User: The target is a cold-shock DNA-binding domain protein: MQATVSRYDEASRSGTVLTDTGVEYPFSAGEMAGTPVRSFRTGQRVRIETSGSGAGTVISKIDFITLH
The starting design is an 81-residue minibinder: SELEERLDEIRSLLEELSEEDKRIKALYRIFLNALSEEDPEFAISFRAFAWLFRNIYRGSNDPKIKRLLEIIDKIEYEFMQ

Predicted starting complex, target first:
């Protein structure tokens, strides 16, 4: 699904994303398996994958959206 | 300028609403990022903010949300054509 980075802290390499439906998820770039080491910024469009359900839903993958 | 006044009204409303709504707090951060940029990046980032805000809050009955939608529309119509 698509989302927008709503907060990113470079020192901790963690932040939040806001989905197109208004759901906010926390993420940590250092803890996600298979995610490249990246620097994110607020306002950046991303594609996310989630795992689990309900209150246990977490981001399992986060990557840039490339339009080309 | 008129643009700066409209942007400041958006900022003020978002700040106020963000105390009670986590989605608004997230959108407020995204809006502040757009404000930190110069043209042409400002126009791109503001349009992205505007689209996301509308997508989440279209049809809201909150008068402050309705005012935000109105100001956002005015900025895009008057300054981003």
């Amino acid at each position: 699904m698509q989302a927008t980075v709503s907060r990113y802290d470079e020192a901790s390499r963690s932040g939040t994303v806001l989905t197109d439906t208004g759901v906010e998820y926390p993420f940590s770039a250092g803890e996600m398996a298979g995610t490249p080491v990246r620097s994110f910024r607020t306002g950046q469009r991303v594609r996310i994958e989630t795992s689990g359900s309900g209150a246990g839903t977490v981001i399992s993958k986060i990557d840039f959206i490339t339009l080309h | 300028s008129e643009l700066e006044e409209r942007l400041d009204e958006i900022r003020s409303l978002l700040e106020e609403l963000s105390e009670e709504d986590k989605r608004i707090k997230a959108l407020y951060r995204i809006f502040l990022n757009a404000l930190s940029e110069e043209d042409p990046e400002f126009a791109i980032s503001f349009r992205a903010f505007a689209w996301l805000f509308r997508n989440i809050y279209r049809g809201s009955n909150d008068p402050k949300i309705k005012r935000l939608l109105e100001i956002i529309d005015k900025i895009e119509y008057e300054f981003m054509q």
Where do they meet?

Model: On the target's strands and adjoining loops. From binder helix 2, Ala26 and Leu27 rest on target Leu18, Ile30 covers target Thr4 and Ser6, and Asn33 hydrogen-bonds to the backbone of target Thr42. Binder helix 3 meets target Thr4, Leu18, Asp20 and Gly22. All structures here are modeled, and the effects on binding are estimates that no experiment has tested.

User: The first trial is L52Y, in helix 3, where binder Leu52 touches target Thr4. Is it likely to strengthen binding?

Model: No, it is predicted to weaken it greatly. The binder no longer has a reliable placement on the target, perhaps because the aromatic ring needs too much room. The start remains the working design.

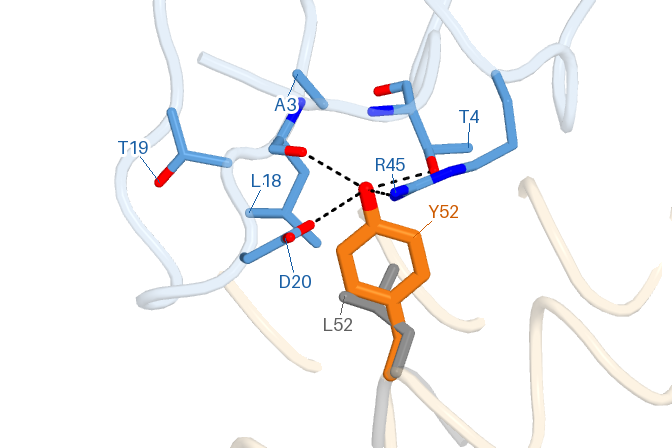
L52Y near target Thr4, Leu18 and Asp20, with the old side chain gray, the new one orange and target residues blue. The close-ups each come from a single predicted structure, whose polar contacts are dashed; a bond that most other predictions lack is treated as absent in the text.

User: Binder Ile56, in helix 3, lies against target Leu18 and Gly22. Up, down or flat: how does I56L affect binding?

Model: Flat, in the prediction. Leucine touches target Thr21 and Gly22, while binder Arg23 picks up target Leu18. A similar hydrophobic side chain seems to trade contacts evenly, so Ile56 stays.

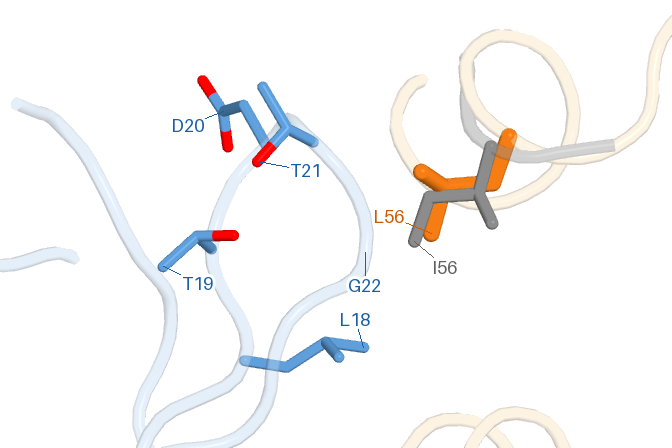
I56L beside target Leu18, Thr21 and Gly22.

User: Binder Ala48, in helix 3, has no lasting contact with the target. State how A48S alters the interaction.

Model: The predicted interaction is enhanced, and A48S joins the working design. Serine makes no lasting contact either, though binder Leu52 now meets target Asp20. The helix may settle differently, but the contacts don't clearly explain the gain.

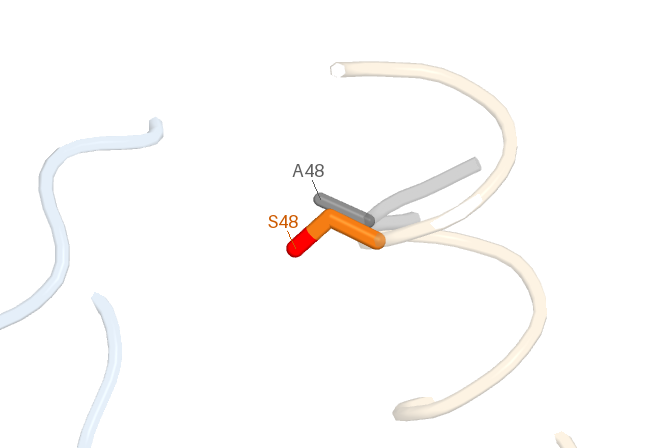
A48S, with no target residue close enough to draw.

User: Binder Asp8 sits in helix 1, off the interface. Tell me what D8N does to affinity.

Model: It leaves predicted affinity about unchanged. Asparagine is also out of contact, so removing this charge probably matters little to the target. Asp8 stays.

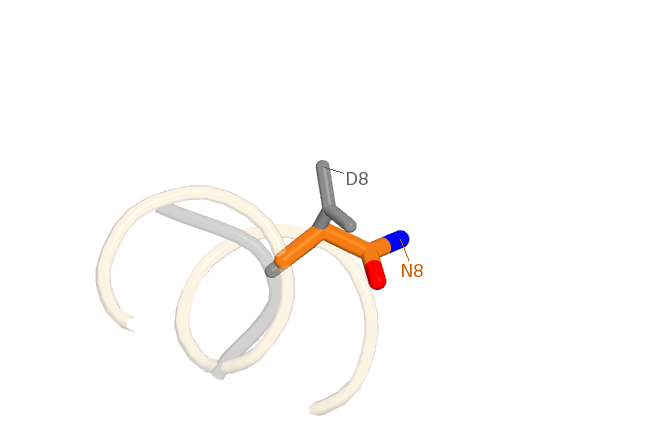
D8N, with no target residue nearby.

User: In helix 3, binder Trp51 leans on target Asp20, and Ile56 on target Leu18 and Gly22. Are W51K and I56F together likely to strengthen binding?

Model: No, they are expected to weaken it sharply, and neither is kept. Phenylalanine spreads over target Leu18, Asp20, Thr21 and Gly22, and binder Leu52 touches target Thr4, but lysine finds no steady partner despite the nearby acid. Lost tryptophan packing or an awkwardly bulky phenylalanine could be responsible; this trial cannot separate them.

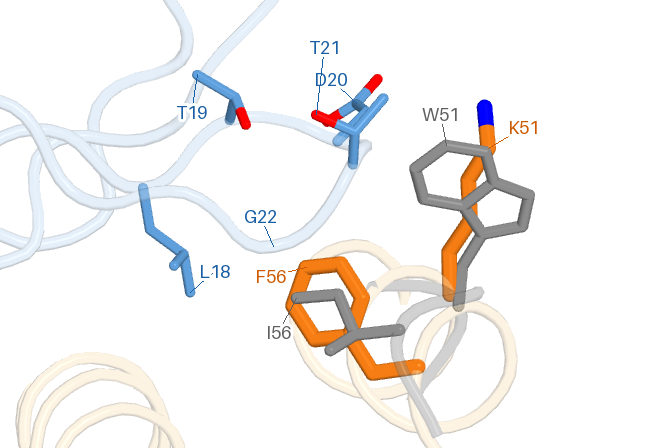
W51K and I56F by the target stretch from Leu18 to Gly22.

User: Take W51H alone, replacing that same ring against target Asp20. Up, down or flat?

Model: Down, as modeled. Histidine holds no steady contact, which suggests that the smaller, more polar ring gives up packing without replacing it. The working design keeps Trp51.

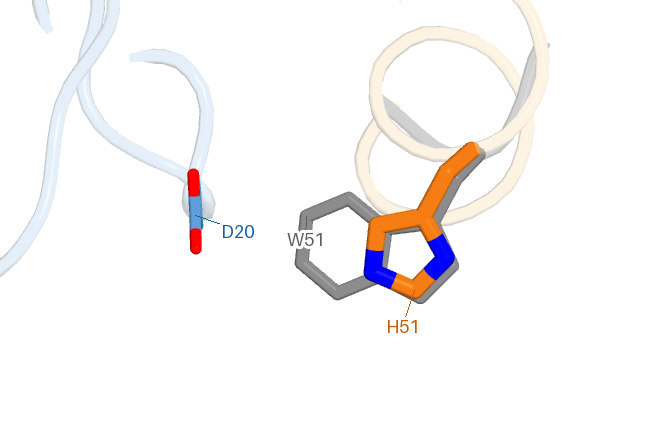
W51H next to target Asp20.

User: In helix 2, binder Leu27 touches target Leu18, and Ile30 touches target Thr4 and Ser6. State how L27Y with I30Q alters the interaction.

Model: The predicted interaction is greatly diminished, and no dependable bound arrangement emerges. Added bulk at 27 or polarity at 30 could spoil close packing against the strands, though neither can be blamed individually. Both are dropped.

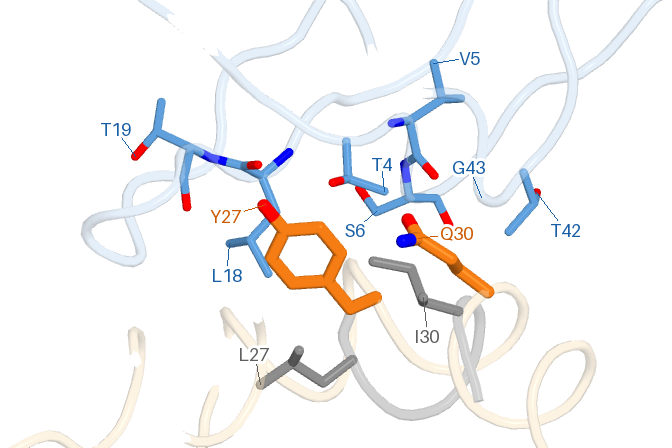
L27Y and I30Q laid onto the earlier design's pose, near target Thr4, Ser6 and Leu18.

User: Tell me what I56T does to affinity, given that the isoleucine rests on target Leu18 and Gly22.

Model: It lowers predicted affinity steeply, leaving the binder's placement uncertain. Threonine is branched like isoleucine but shorter and polar, so it probably covers this hydrophobic spot poorly. Ile56 stays.

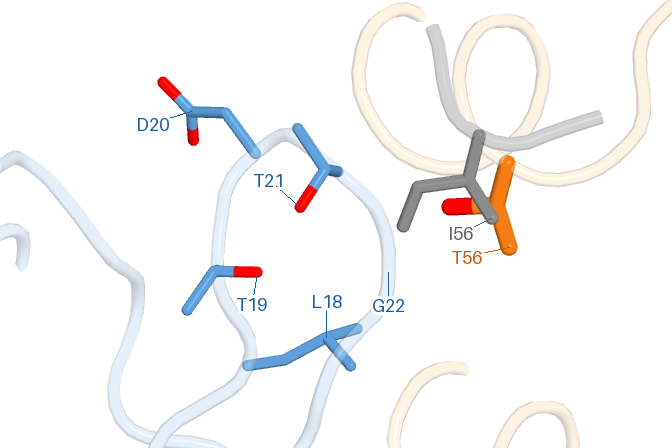
I56T near target Leu18, Asp20 and Gly22.

User: In the working design, binder Leu52 lies against target Asp20. Is L52S likely to strengthen binding?

Model: Yes, the prediction favors it, and it is carried forward. Serine only grazes target Thr4, Leu18 and Asp20. Binder Arg29 exchanges its packing on target Ser6 and Arg7 for a hydrogen bond to the Ser6 backbone and a salt bridge with target Glu24. Binder Ser45 gains a hydrogen bond to target Arg41, while binder Trp51 stops packing against Asp20. A small residue at 52 may let the helices seat better, which would also fit the result with tyrosine.

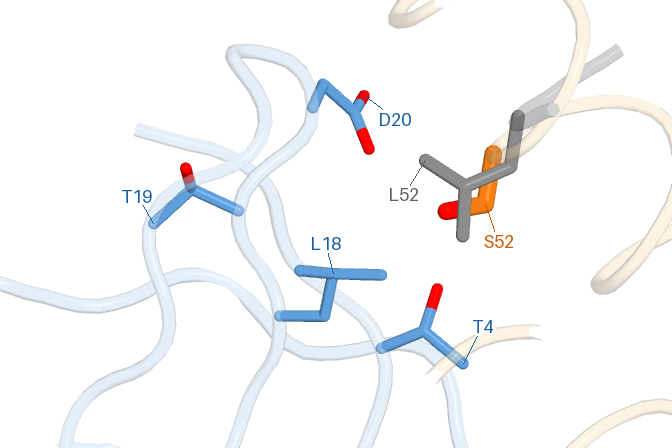
L52S among target Thr4, Leu18 and Asp20.

User: Binder Arg29, in helix 2, now bonds to target Ser6 and Glu24, close to the like charge of target Arg7. Binder Ile56 still covers target Leu18 and Gly22. Up, down or flat for R29Q with I56N?

Model: Far down, by prediction, with no trustworthy placement. Glutamine cannot form the salt bridge, and asparagine brings a polar amide to a hydrophobic contact. Either could account for the loss, and neither is kept.

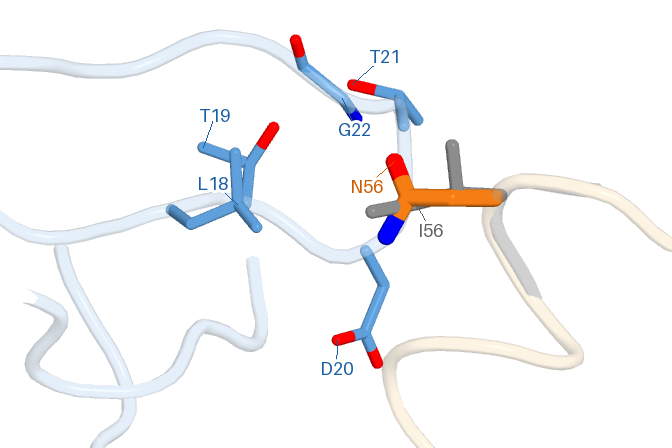
I56N laid onto the earlier design's pose, beside target Leu18 and Gly22.

User: In helix 3, binder Asn55 touches target Asp20, next to Ile56 on target Leu18 and Gly22. State how N55G with I56L alters the interaction.

Model: The modeled interaction is much diminished, so both are discarded. Glycine loses the contact, and leucine shifts to target Thr21 and Gly22. Binder Ser52 gains a hydrogen bond to target Thr4, but binder Trp51 loses one it had to Asp20. Since I56L was neutral earlier, suspicion falls on glycine, which tends to destabilize helices, although the working design has changed since then.

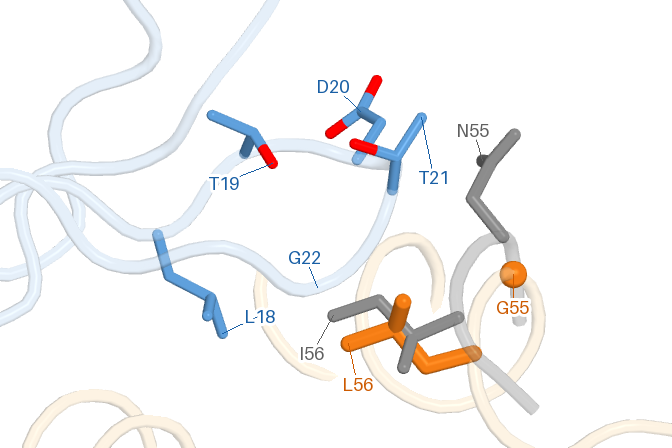
N55G and I56L near target Asp20, Thr21 and Gly22.

User: Binder Arg29 bonds to target Ser6 and Glu24, and its neighbor Ile30 covers target Thr4 and Ser6. Tell me what R29E with I30V does to affinity.

Model: It lowers computed affinity greatly. Valine keeps both partners, but glutamate only brushes target Ser6 and Thr42, and binder Ala26 leaves target Leu18. Reversing the charge that paired with Glu24 is a plausible cause, though the smaller valine may contribute. Neither swap is adopted.

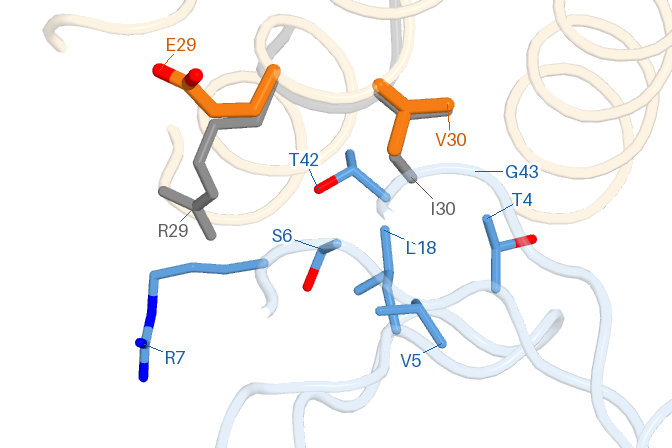
R29E and I30V near target Thr4, Ser6, Arg7 and Thr42.

User: Binder Trp51 hydrogen-bonds to target Asp20 and rests on target Arg45, while binder Asn55 touches Asp20. Are W51L and N55A together likely to strengthen binding?

Model: Yes, stronger binding is predicted, and both enter the working design. Leucine keeps the Arg45 contact without the hydrogen bond, and alanine still meets Asp20. Both residues favor helices, so they may steady helix 3 while preserving enough packing. Their separate contributions are unknown.

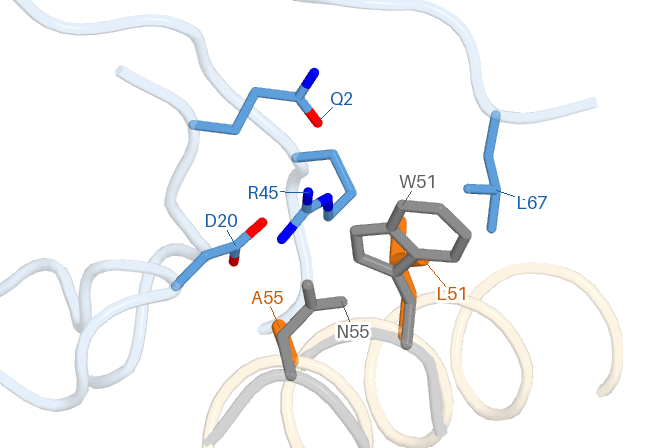
W51L and N55A with target Asp20, Arg45 and Leu67.

User: Binder Arg6, in helix 1, has no regular target partner. Up, down or flat for R6K?

Model: Flat, as computed. Lysine keeps the charge and is also out of contact, so the target probably sees little difference. Arg6 stays.

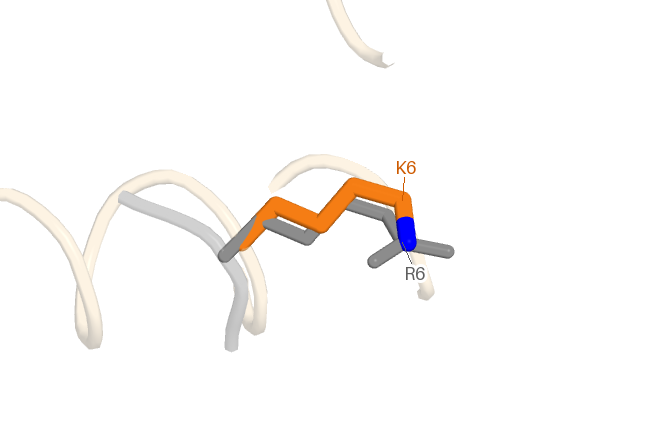
R6K, with no target residue in range.

User: State how I30Y alters the interaction, where the binder's isoleucine sits on target Thr4 and Ser6.

Model: The interaction is predicted to be severely diminished, and the binder finds no convincing position. A large ring probably cannot fit where helix 2 presses against the strand. Ile30 stays.

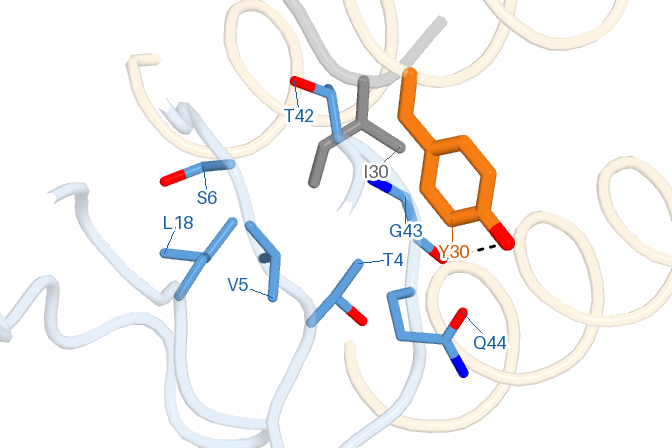
I30Y near target Thr4, Ser6 and Gly43.

User: Binder Leu51 lies against target Arg45. Tell me what L51P does to affinity.

Model: It lowers expected affinity sharply and is rejected. Proline loses the contact, and the hydrogen bond from binder Ser45 to target Arg41 goes too. Lacking a backbone amide hydrogen, proline likely distorts helix 3.

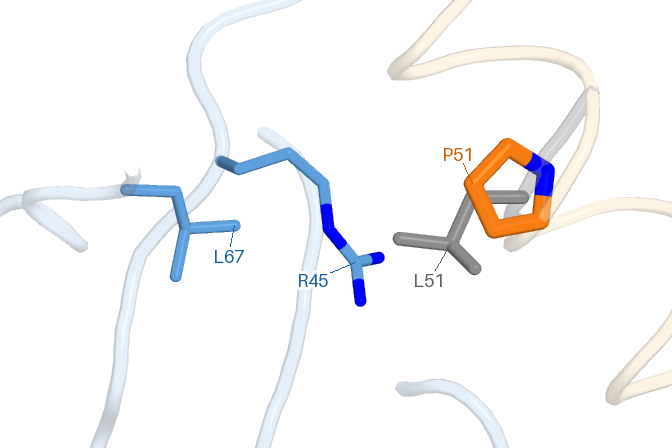
L51P beside target Arg45 and Leu67.

User: Binder Ser45, in helix 3, hydrogen-bonds to target Arg41. Is S45D likely to strengthen binding?

Model: No, it is predicted to be about neutral. Aspartate forms a salt bridge with Arg41, but the cost of taking water away from the charges may cancel the benefit. Ser45 stays.

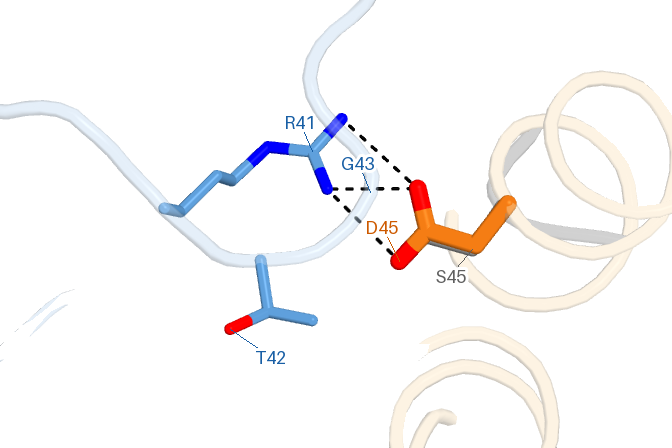
S45D near target Arg41, Thr42 and Gly43.

User: Binder Asp73, in helix 4, makes no persistent target contact. Up, down or flat for D73S?

Model: Flat, by prediction. Serine makes none either, and the position is probably too remote to matter. The swap is not kept.

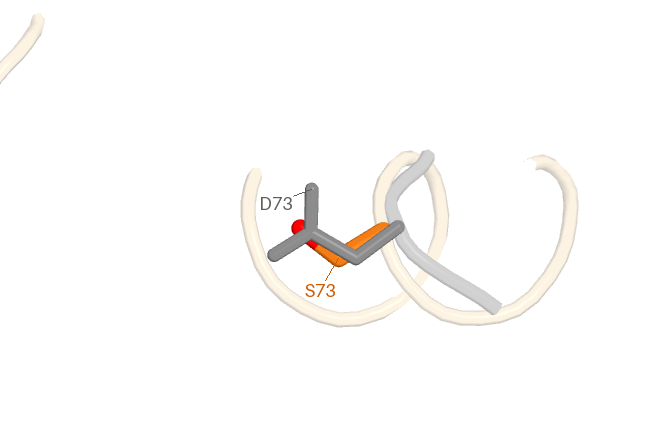
D73S, with no target residue near enough to show.

User: Which design is best overall?

Model: The one carrying A48S, W51L, L52S and N55A: SELEERLDEIRSLLEELSEEDKRIKALYRIFLNALSEEDPEFAISFRSFALSFRAIYRGSNDPKIKRLLEIIDKIEYEFMQ
It is predicted to bind far better than the start, and its interface is modeled with confidence.

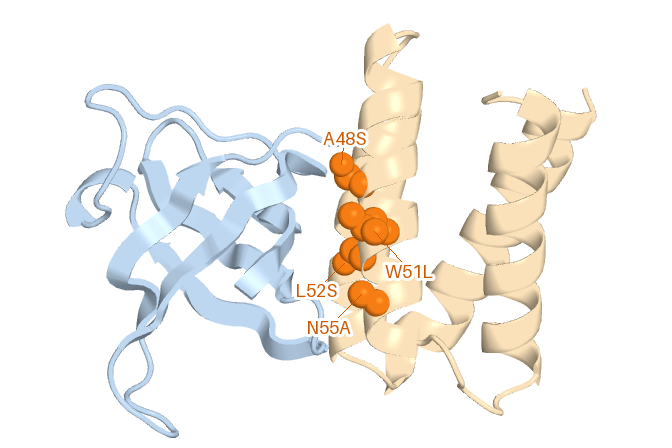
The whole final complex, target pale blue and binder pale orange, with side chains that differ from the start as orange spheres.

User: What does this target want from a binder?

Model: The predictions favor a snug aliphatic center: binder Ala26, Leu27 and Ile56 around target Leu18, and binder Ile30 on target Thr4 and Ser6. Polar contacts surround it. Binder Arg29 engages target Glu24 and the Ser6 backbone, binder Asn33 and Ser48 bond to the backbones of target Thr42 and Gly43, and either serine or aspartate at binder position 45 pairs with target Arg41. Along helix 3, they favor a small serine at 52, plus the pairing of Leu51 on target Arg45 with Ala55 on target Asp20.

They disfavor tyrosine at binder position 30 or 52, threonine at 56, and histidine or proline at 51. Replacing Arg29 or putting glycine at 55 also looks risky, though that evidence comes from paired swaps. The distant swaps in helices 1 and 4 change little, so the predictions favor attention to helices 2 and 3, with side chains that fit closely and keep the helices intact.